# Fitting a nanobody to a bacterial monooxygenase

A phenylalanine sits on a loop of this bacterial antibiotic biosynthesis monooxygenase, offering an oily ring amid a surface rich in aspartates. That loop and the nearby helices form the site for our binder, a 121-residue nanobody.

The target sequence: MIARRWHGIVPKDKADAYLKLMLDVAIPDYRSVAGNRGAWCLRRAEGDVVHFEMLTFWDNLDVIEGFAGTPVDAAKYYDFDDDFLIEKEAHVLHFEVNGTL

The starting nanobody: QVQLQESGGGLVQPGGSLRLSCAASGFTVSDYVMSWVRQAPGEGREWVSFIFPDGDDTYYADSVKGRFTIARDNVKNTLYLLMDSLKSDDTAVYYCAKLPGGDSSGARTYWGQGTQVTVSS

The predicted pose of the binder on its target:
């Protein structure tokens, strides 16, 4: 099982709206993919910004490649992200998952 | 098939009002995050408002907050943007947008063709 971790930063005055977009758009989108095992939206306030992490779990890298394309570590963005994100990171991290939930 | 058709744009004086409509077919507007997006000549897109499923939750960009109202009519399957106190900076093509949802096999945003709003004295 592979974890995929995306990170982004939004202004704090947009953070509540961005959370709703992650819950109502992104998480259902990830969960609709065959081979997705879970999706979580994490956030952490830091001064005038809020950090967002999308932590998603997948059967294997082949499933993720079907979702994200190639190269598999390229970040995938929604059209609305330009109005929320302070910057768009080009890459995400993948982790081998060891242990049980 | 998802289709979105905007209407209600036009030429209006500063301080005037317009109501934009977006007739939707192929899906139920109340099941999805819906948005109004505008693009002025030579500029990028600006996401001016969102309406979220299951309730009255809305979001407005600071540029339109207090002047614009997003609403939907679930009987007519239609999204609205009520625009008041219009300014020249509001001149743009306005698009209706349907964001992805969990029951959609295509993880993409769908757009209408747009309706022109021109605010000029």
């Amino acid at each position: 099982m592979i974890a995929r971790r995306w990170h982004g930063i939004v202004p704090k005055d947009k953070a509540d709206a961005y959370l709703k977009l992650m819950l109502d758009v992104a998480i259902p989108d990830y969960r609709s993919v065959a081979g997705n095992r879970g999706a979580w939206c994490l956030r952490r306030a830091e001064g005038d910004v809020v950090h967002f992490e999308m932590l998603t779990f997948w059967d294997n890298l082949d499933v993720i490649e079907g979702f994200a394309g190639t190269p598999v570590d390229a970040a995938k963005y929604y059209d609305f992200d330009d109005d929320f994100l302070i910057e768009k990171e080009a890459h995400v991290l993948h982790f081998e998952v060891n242990g049980t939930l | 098939q998802v289709q979105l058709q905007e209407s209600g744009g036009g030429l209006v004086q500063p301080g005037g009002s317009l109501r934009l409509s977006c007739a939707a077919s192929g899906f139920t507007v109340s099941d999805y995050v819906m948005s109004w997006v505008r693009q002025a000549p030579g500029e990028g897109r600006e996401w001016v408002s969102f309406i979220f499923p299951d309730g009255d939750d809305t979001y407005y960009a600071d540029s339109v907050k207090g002047r614009f109202t997003i609403a939907r009519d679930n009987v007519k399957n239609t999204l609205y943007l009520l625009m008041d106190s219009l300014k020249s900076d509001d001149t743009a093509v306005y698009y209706c947008a349907k964001l992805p949802g969990g029951d959609s096999s295509g993880a993409r945003t769908y757009w209408g063709q747009g309706t022109q709003v021109t605010v000029s004295s």

At the start, the binder's Trp47, Phe50 and Leu99 gather around that ring, target Phe80. The binder's CDR2 loop lies along the helix carrying target Lys20 and Asp24, while its CDR3 loop meets target Val25. Numbering runs sequentially along each chain and follows no antibody scheme.

Every structure here, and every verdict on binding, is computed rather than measured.

## 1. Pro53 to Ile

How does changing binder Pro53 to Ile affect complex formation? The complex is predicted to be favoured, and this becomes the running best.

Proline at this CDR2 position rests against target Asp24. Isoleucine keeps that contact and adds a backbone hydrogen bond, plausibly because it has the amide hydrogen that proline lacks. Binder Pro100 also reaches target Tyr78.

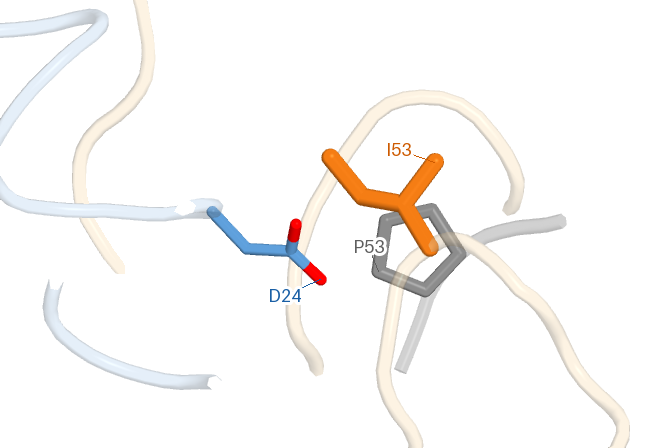
Pro53 to Ile beside target Asp24, with the old side chain in gray, the new one in orange and the target in blue. In every panel, a dashed line is a polar contact in that particular model; only those that persist from model to model count as bonds in the text.

## 2. Gly106 to Ile

What is the effect of binder Gly106 to Ile? Positive, by prediction, and the mutation is kept.

This CDR3 glycine has no lasting partner, whereas isoleucine lies against target Phe67, which may give the loop a hydrophobic anchor. Binder Pro100 and Gly102 now engage target Asp29, although binder Asp103 also comes near that like charge.

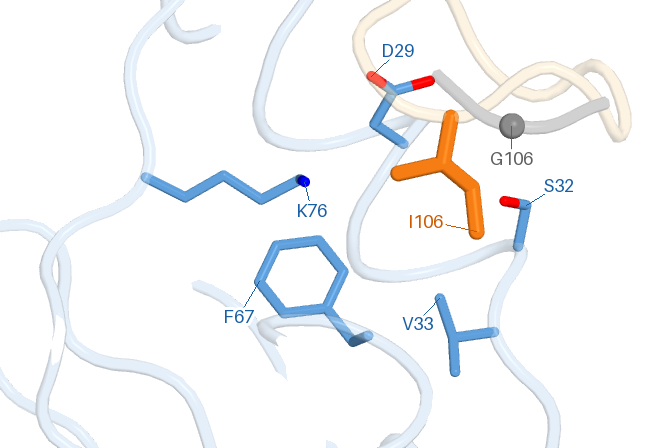
Gly106 to Ile, with target Asp29, Ser32, Val33, Phe67 and Lys76.

## 3. Gly102 to Ala and Arg108 to Lys

Do binder Gly102 to Ala and Arg108 to Lys improve, impair or maintain binding? The pair is expected to improve it, and both carry forward.

Position 102 gives up its backbone hydrogen bond to target Asp29 and only grazes Pro28 and Ser32. Position 108 has no stable contact before or after. The gains lie elsewhere in CDR3: Ser104 hydrogen-bonds to target Ser32, the Ile106 backbone bonds to target Asp29, and Ala107 meets target Lys76. Binder Asp103 also no longer sits near Asp29. The loop seems to resettle, but neither mutation can be credited alone.

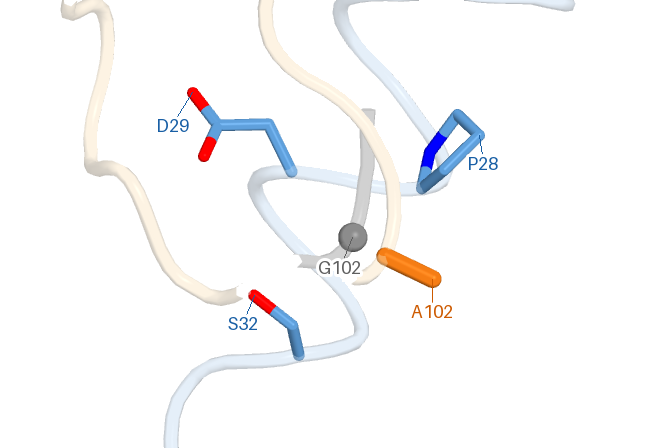
Gly102 to Ala, with target Pro28, Asp29 and Ser32.

## 4. Ser104 to Thr

Is binder Ser104 to Thr worth pursuing? No, it is predicted to bind worse, so serine stays.

Serine hydrogen-bonds to the backbone and side chain of target Ser32, while threonine merely leans on it. The bonds from binder Ile106 to target Asp29 and binder Thr109 to target Asp79 also go. Threonine's extra methyl group may crowd this turn.

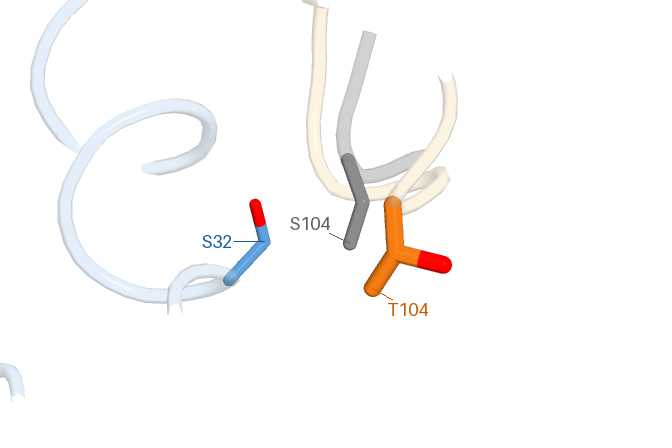
Ser104 to Thr beside target Ser32.

## 5. Asp57 to Tyr

Is binding lower or higher after binder Asp57 to Tyr? Neither: modelled binding is essentially the same, and the running best stands.

In CDR2, aspartate forms a salt bridge with target Lys20. Tyrosine instead lies against target Lys20 and Ala17, hydrogen-bonding to the latter's backbone. Binder Asp54 takes up a bridge to Lys20, while binder Ser104 loses a bond to target Ser32. These trades may cancel out.

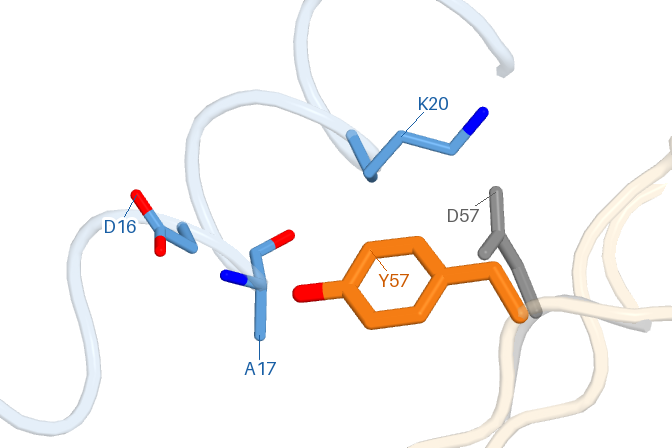
Asp57 to Tyr, with target Asp16, Ala17 and Lys20.

## 6. Ser105 to Arg

What does binder Ser105 to Arg do to complex formation? The complex is predicted to be disfavoured, and the mutation is dropped.

Serine only brushes target Asp29. Arginine could in principle pair with that acid, but finds no lasting partner. Meanwhile binder Pro100 and Ile106 lose their hold on Asp29, and Ser104 loses a bond to target Ser32, suggesting that the long side chain unsettles CDR3.

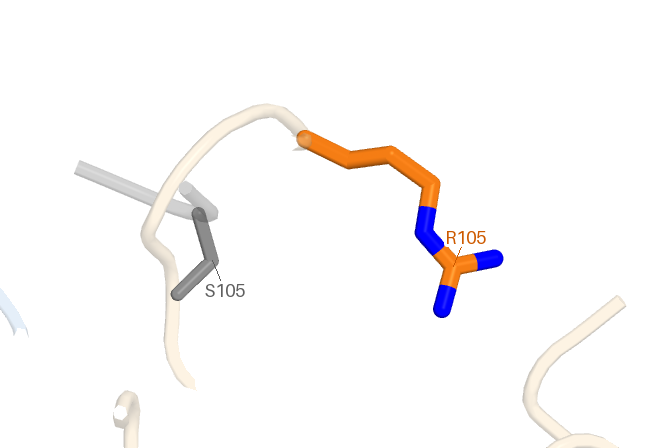
Ser105 to Arg, with the old binder laid onto the new pose and no target residue near enough to draw.

## 7. Ser104 to Asp

What is the effect of binder Ser104 to Asp on binding? Strongly negative, as computed, so the running best is unchanged.

Serine's hydrogen bonds to target Ser32 give way to a glancing contact. Binder Pro100 parts from target Asp29, and Ile106 loses its links to target Asp29 and Phe67. A larger, negatively charged side chain probably sits poorly near this already acidic helix.

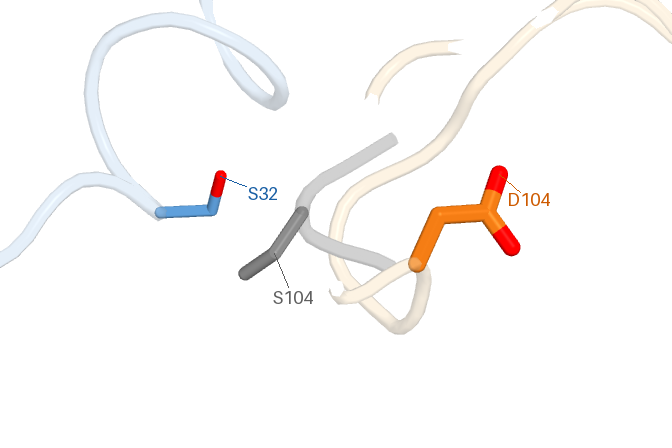
Ser104 to Asp beside target Ser32.

## 8. Pro100 to Trp and Ile106 to Lys

Do binder Pro100 to Trp and Ile106 to Lys help, harm or preserve binding? They are expected to harm it severely, and neither is kept.

Proline nestles among target Val25, Asp29 and Tyr78, yet the much larger tryptophan only skims Val25. Lysine retains none of isoleucine's grip on target Asp29 and Phe67. CDR2 gains contacts, but binder Ser104, Ala107 and Trp111 lose some. Either mutation could be responsible, or both.

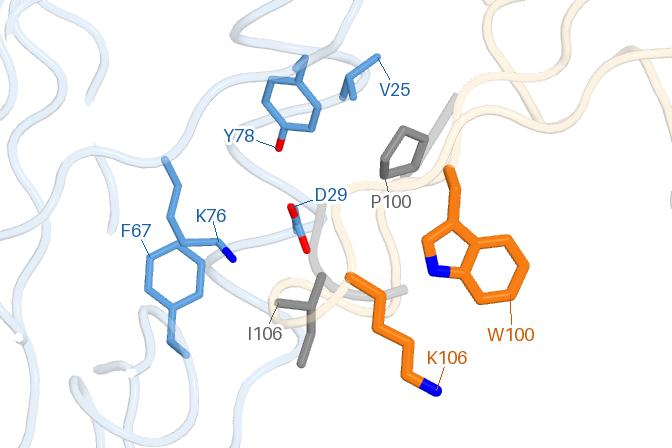
Pro100 to Trp and Ile106 to Lys, with target Val25, Asp29, Phe67, Lys76 and Tyr78.

## 9. Asp57 to Gly

Is binder Asp57 to Gly worth taking further? Not for binding, which is predicted to be about the same, so aspartate stays.

Removing the side chain removes its salt bridge to target Lys20 and leaves only a faint contact. Nothing new compensates, so the bridge probably contributes little, as is common for charge pairs exposed to water.

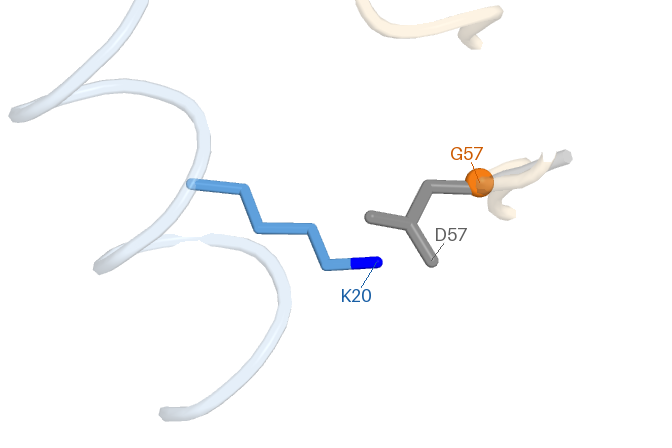
Asp57 to Gly beside target Lys20.

## 10. Ile106 to His

Does binding fall or rise with binder Ile106 to His? Neither, according to the prediction, and isoleucine remains.

Histidine preserves the backbone hydrogen bond to target Asp29 and the contact with target Phe67. Although more polar, its ring appears to cover the phenylalanine about as well as a branched hydrocarbon does.

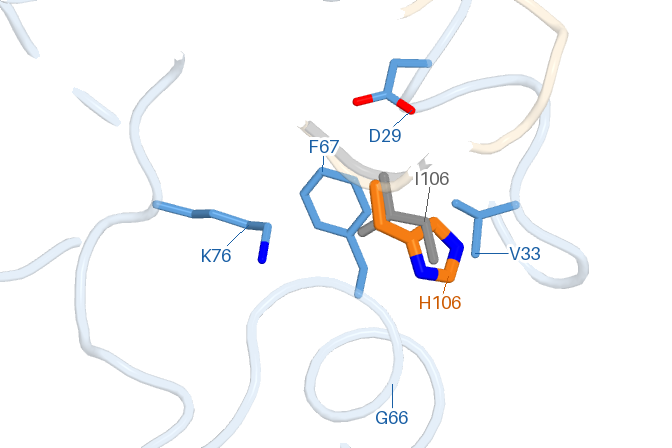
Ile106 to His, with target Asp29, Val33, Gly66, Phe67 and Lys76.

## 11. Ile53 to Pro and Ile106 to Ser

How does complex formation respond to binder Ile53 to Pro together with Ile106 to Ser? It is predicted to be heavily disfavoured, and both are discarded.

Proline still touches target Asp24 but forfeits the backbone hydrogen bond. Serine lets go of target Asp29 and Phe67, and its CDR3 neighbours Ser104 and Ala107 lose contacts too. CDR2 and CDR3 seem to loosen together, though this round cannot apportion the damage.

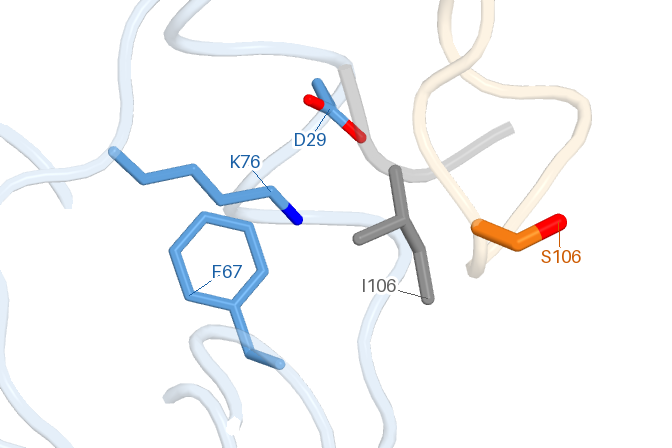
Ile106 to Ser, with target Asp29, Phe67 and Lys76.

## 12. Thr109 to Arg

In brief, what effect does binder Thr109 to Arg have? A very negative one on modelled binding, so threonine stays.

Locally the swap looks attractive, since a hydrogen bond to target Asp79 becomes a salt bridge. But further along CDR3, Ser104 loses a bond to target Ser32, and Ile106 comes away from target Asp29 and Phe67. Accommodating arginine may pull the loop off more valuable contacts.

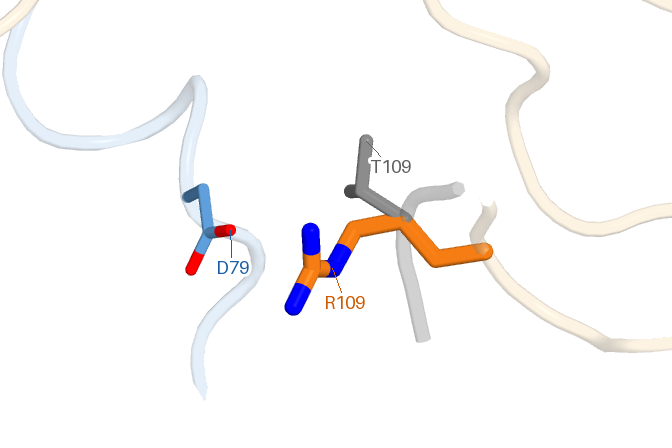
Thr109 to Arg beside target Asp79.

## 13. Ser104 to Gly

Does binder Ser104 to Gly strengthen, weaken or maintain binding? It is expected to maintain it, and the running best holds.

Glycine gives up serine's hydrogen bonds and hardly reaches target Ser32, yet the other CDR3 contacts survive and binder Thr109 settles against target Asp79. So threonine and aspartate at 104 probably suffer from their bulk or charge more than from the missing bonds to Ser32.

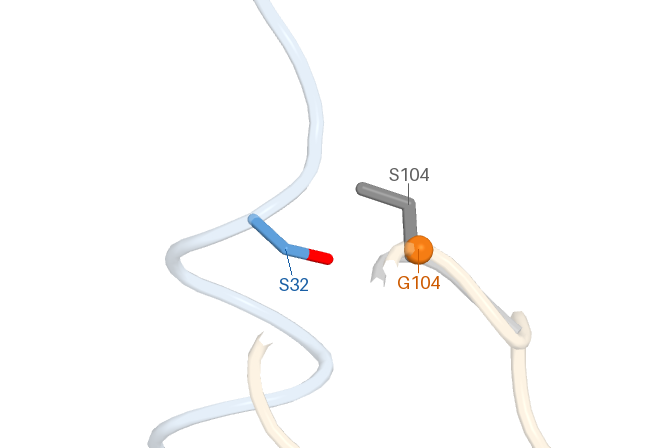
Ser104 to Gly beside target Ser32.

## 14. Pro100 to Val

Is binder Pro100 to Val worth keeping? No, it is predicted to bind far worse.

Valine is close to proline in size, but it leaves target Asp29 and Tyr78 and scarcely meets Val25. Binder Ile53, Ser104 and Ile106 all lose hydrogen bonds as well. Proline's ring restricts the backbone, and that shape seems to matter in a way that hydrophobicity cannot replace.

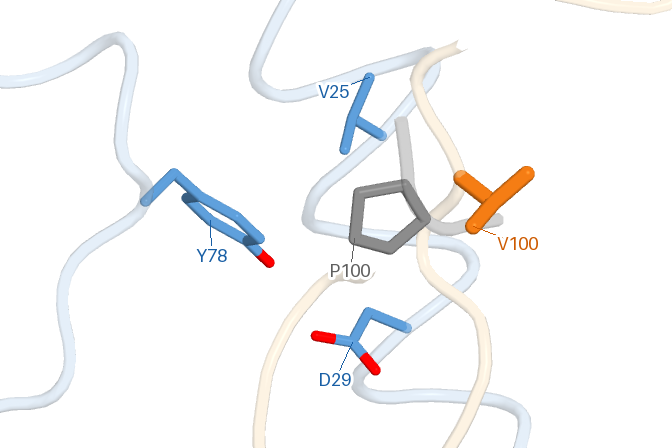
Pro100 to Val, with target Val25, Asp29 and Tyr78.

## 15. Gly101 to Phe

Is binding lower or higher after binder Gly101 to Phe? Much lower, as computed, so glycine stays.

Glycine lies lightly along target Val25, Pro28, Asp29 and Ser32. Phenylalanine presses on Pro28, and Asp29 changes partners, trading binder Pro100, Ile106 and Ala107 for the backbones of Ala102 and Asp103. There appears to be no room for a ring without rearranging the loop.

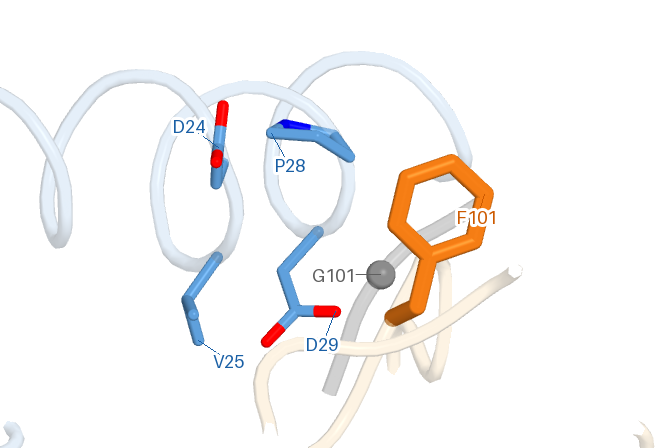
Gly101 to Phe, with target Asp24, Val25, Pro28 and Asp29.

## 16. Ile106 to Ser

What happens to complex formation with binder Ile106 to Ser alone? It is predicted to be disfavoured, and the mutation is set aside.

The contact with target Phe67 and the backbone bond to target Asp29 vanish again, and binder Pro100, Ser104 and Ala107 lose contacts. Serine is probably too short to anchor the loop. The drop is smaller than in round 11, consistent with a separate contribution from binder Ile53.

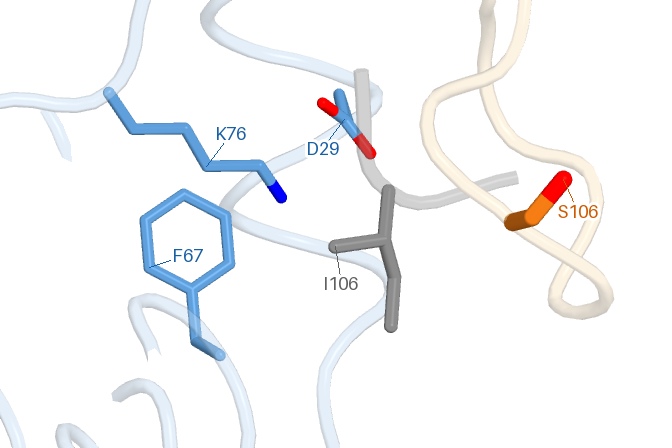
Ile106 to Ser near target Asp29, Phe67 and Lys76.

## 17. Asp57 to Glu

What is the effect of binder Asp57 to Glu? Neutral, by prediction, so it is not adopted.

The longer acid keeps the contact and salt bridge with target Lys20, and binder Asp54 joins in with a bridge of its own. Once more, charge pairing at this lysine seems to make little difference.

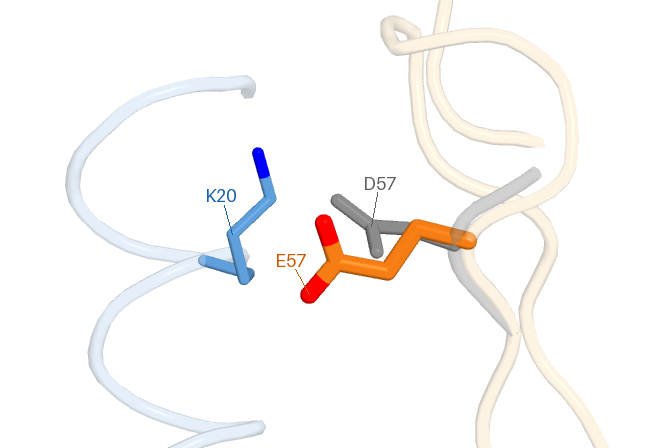
Asp57 to Glu beside target Lys20.

## What this target wants

The overall best is the design from round 3, carrying Pro53 to Ile, Gly102 to Ala, Gly106 to Ile and Arg108 to Lys. It is predicted to bind far better than the start, and its interface is modelled with confidence.

Its sequence: QVQLQESGGGLVQPGGSLRLSCAASGFTVSDYVMSWVRQAPGEGREWVSFIFIDGDDTYYADSVKGRFTIARDNVKNTLYLLMDSLKSDDTAVYYCAKLPGADSSIAKTYWGQGTQVTVSS

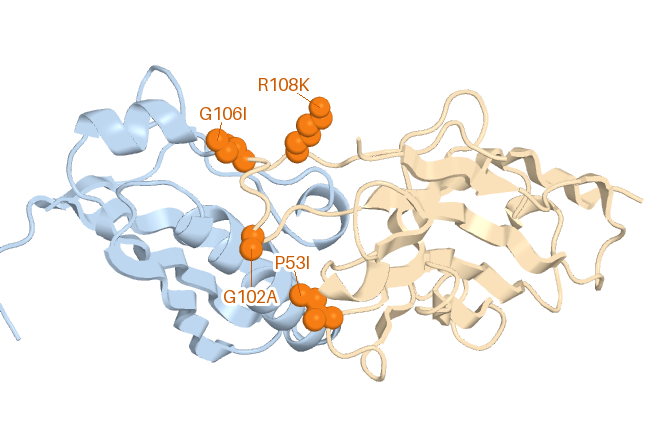
The final complex, with the target in pale blue, the binder in pale orange and side chains that differ from the start as orange spheres.

The modelled interface rests on a hydrophobic core, with binder Val33, Trp47, Phe50, Phe52, Tyr59 and Leu99 covering target Leu21, Val25, Phe80 and Phe84. None of these is mutated here, so their importance is inferred from contacts alone.

In CDR2, the predictions favour isoleucine over proline at 53, where the backbone can then bond to target Asp24. Position 57 is permissive, with aspartate, glutamate, tyrosine and glycine faring alike.

In CDR3, they favour proline at 100, glycine at 101 and a small, uncharged serine or glycine at 104. Position 106 does best with a side chain that can lie against target Phe67, such as isoleucine or histidine. Ala102 and Lys108 are supported only as a pair.

The predictions argue against added bulk at binder 101, threonine or aspartate at 104, a tiny residue at 106, and arginine at 105 or 109, however inviting the target's acids look. Every variant predicted to bind worse loses the backbone hydrogen bond from binder position 106 to target Asp29, so the favoured designs are those that keep CDR3 seated around that aspartate.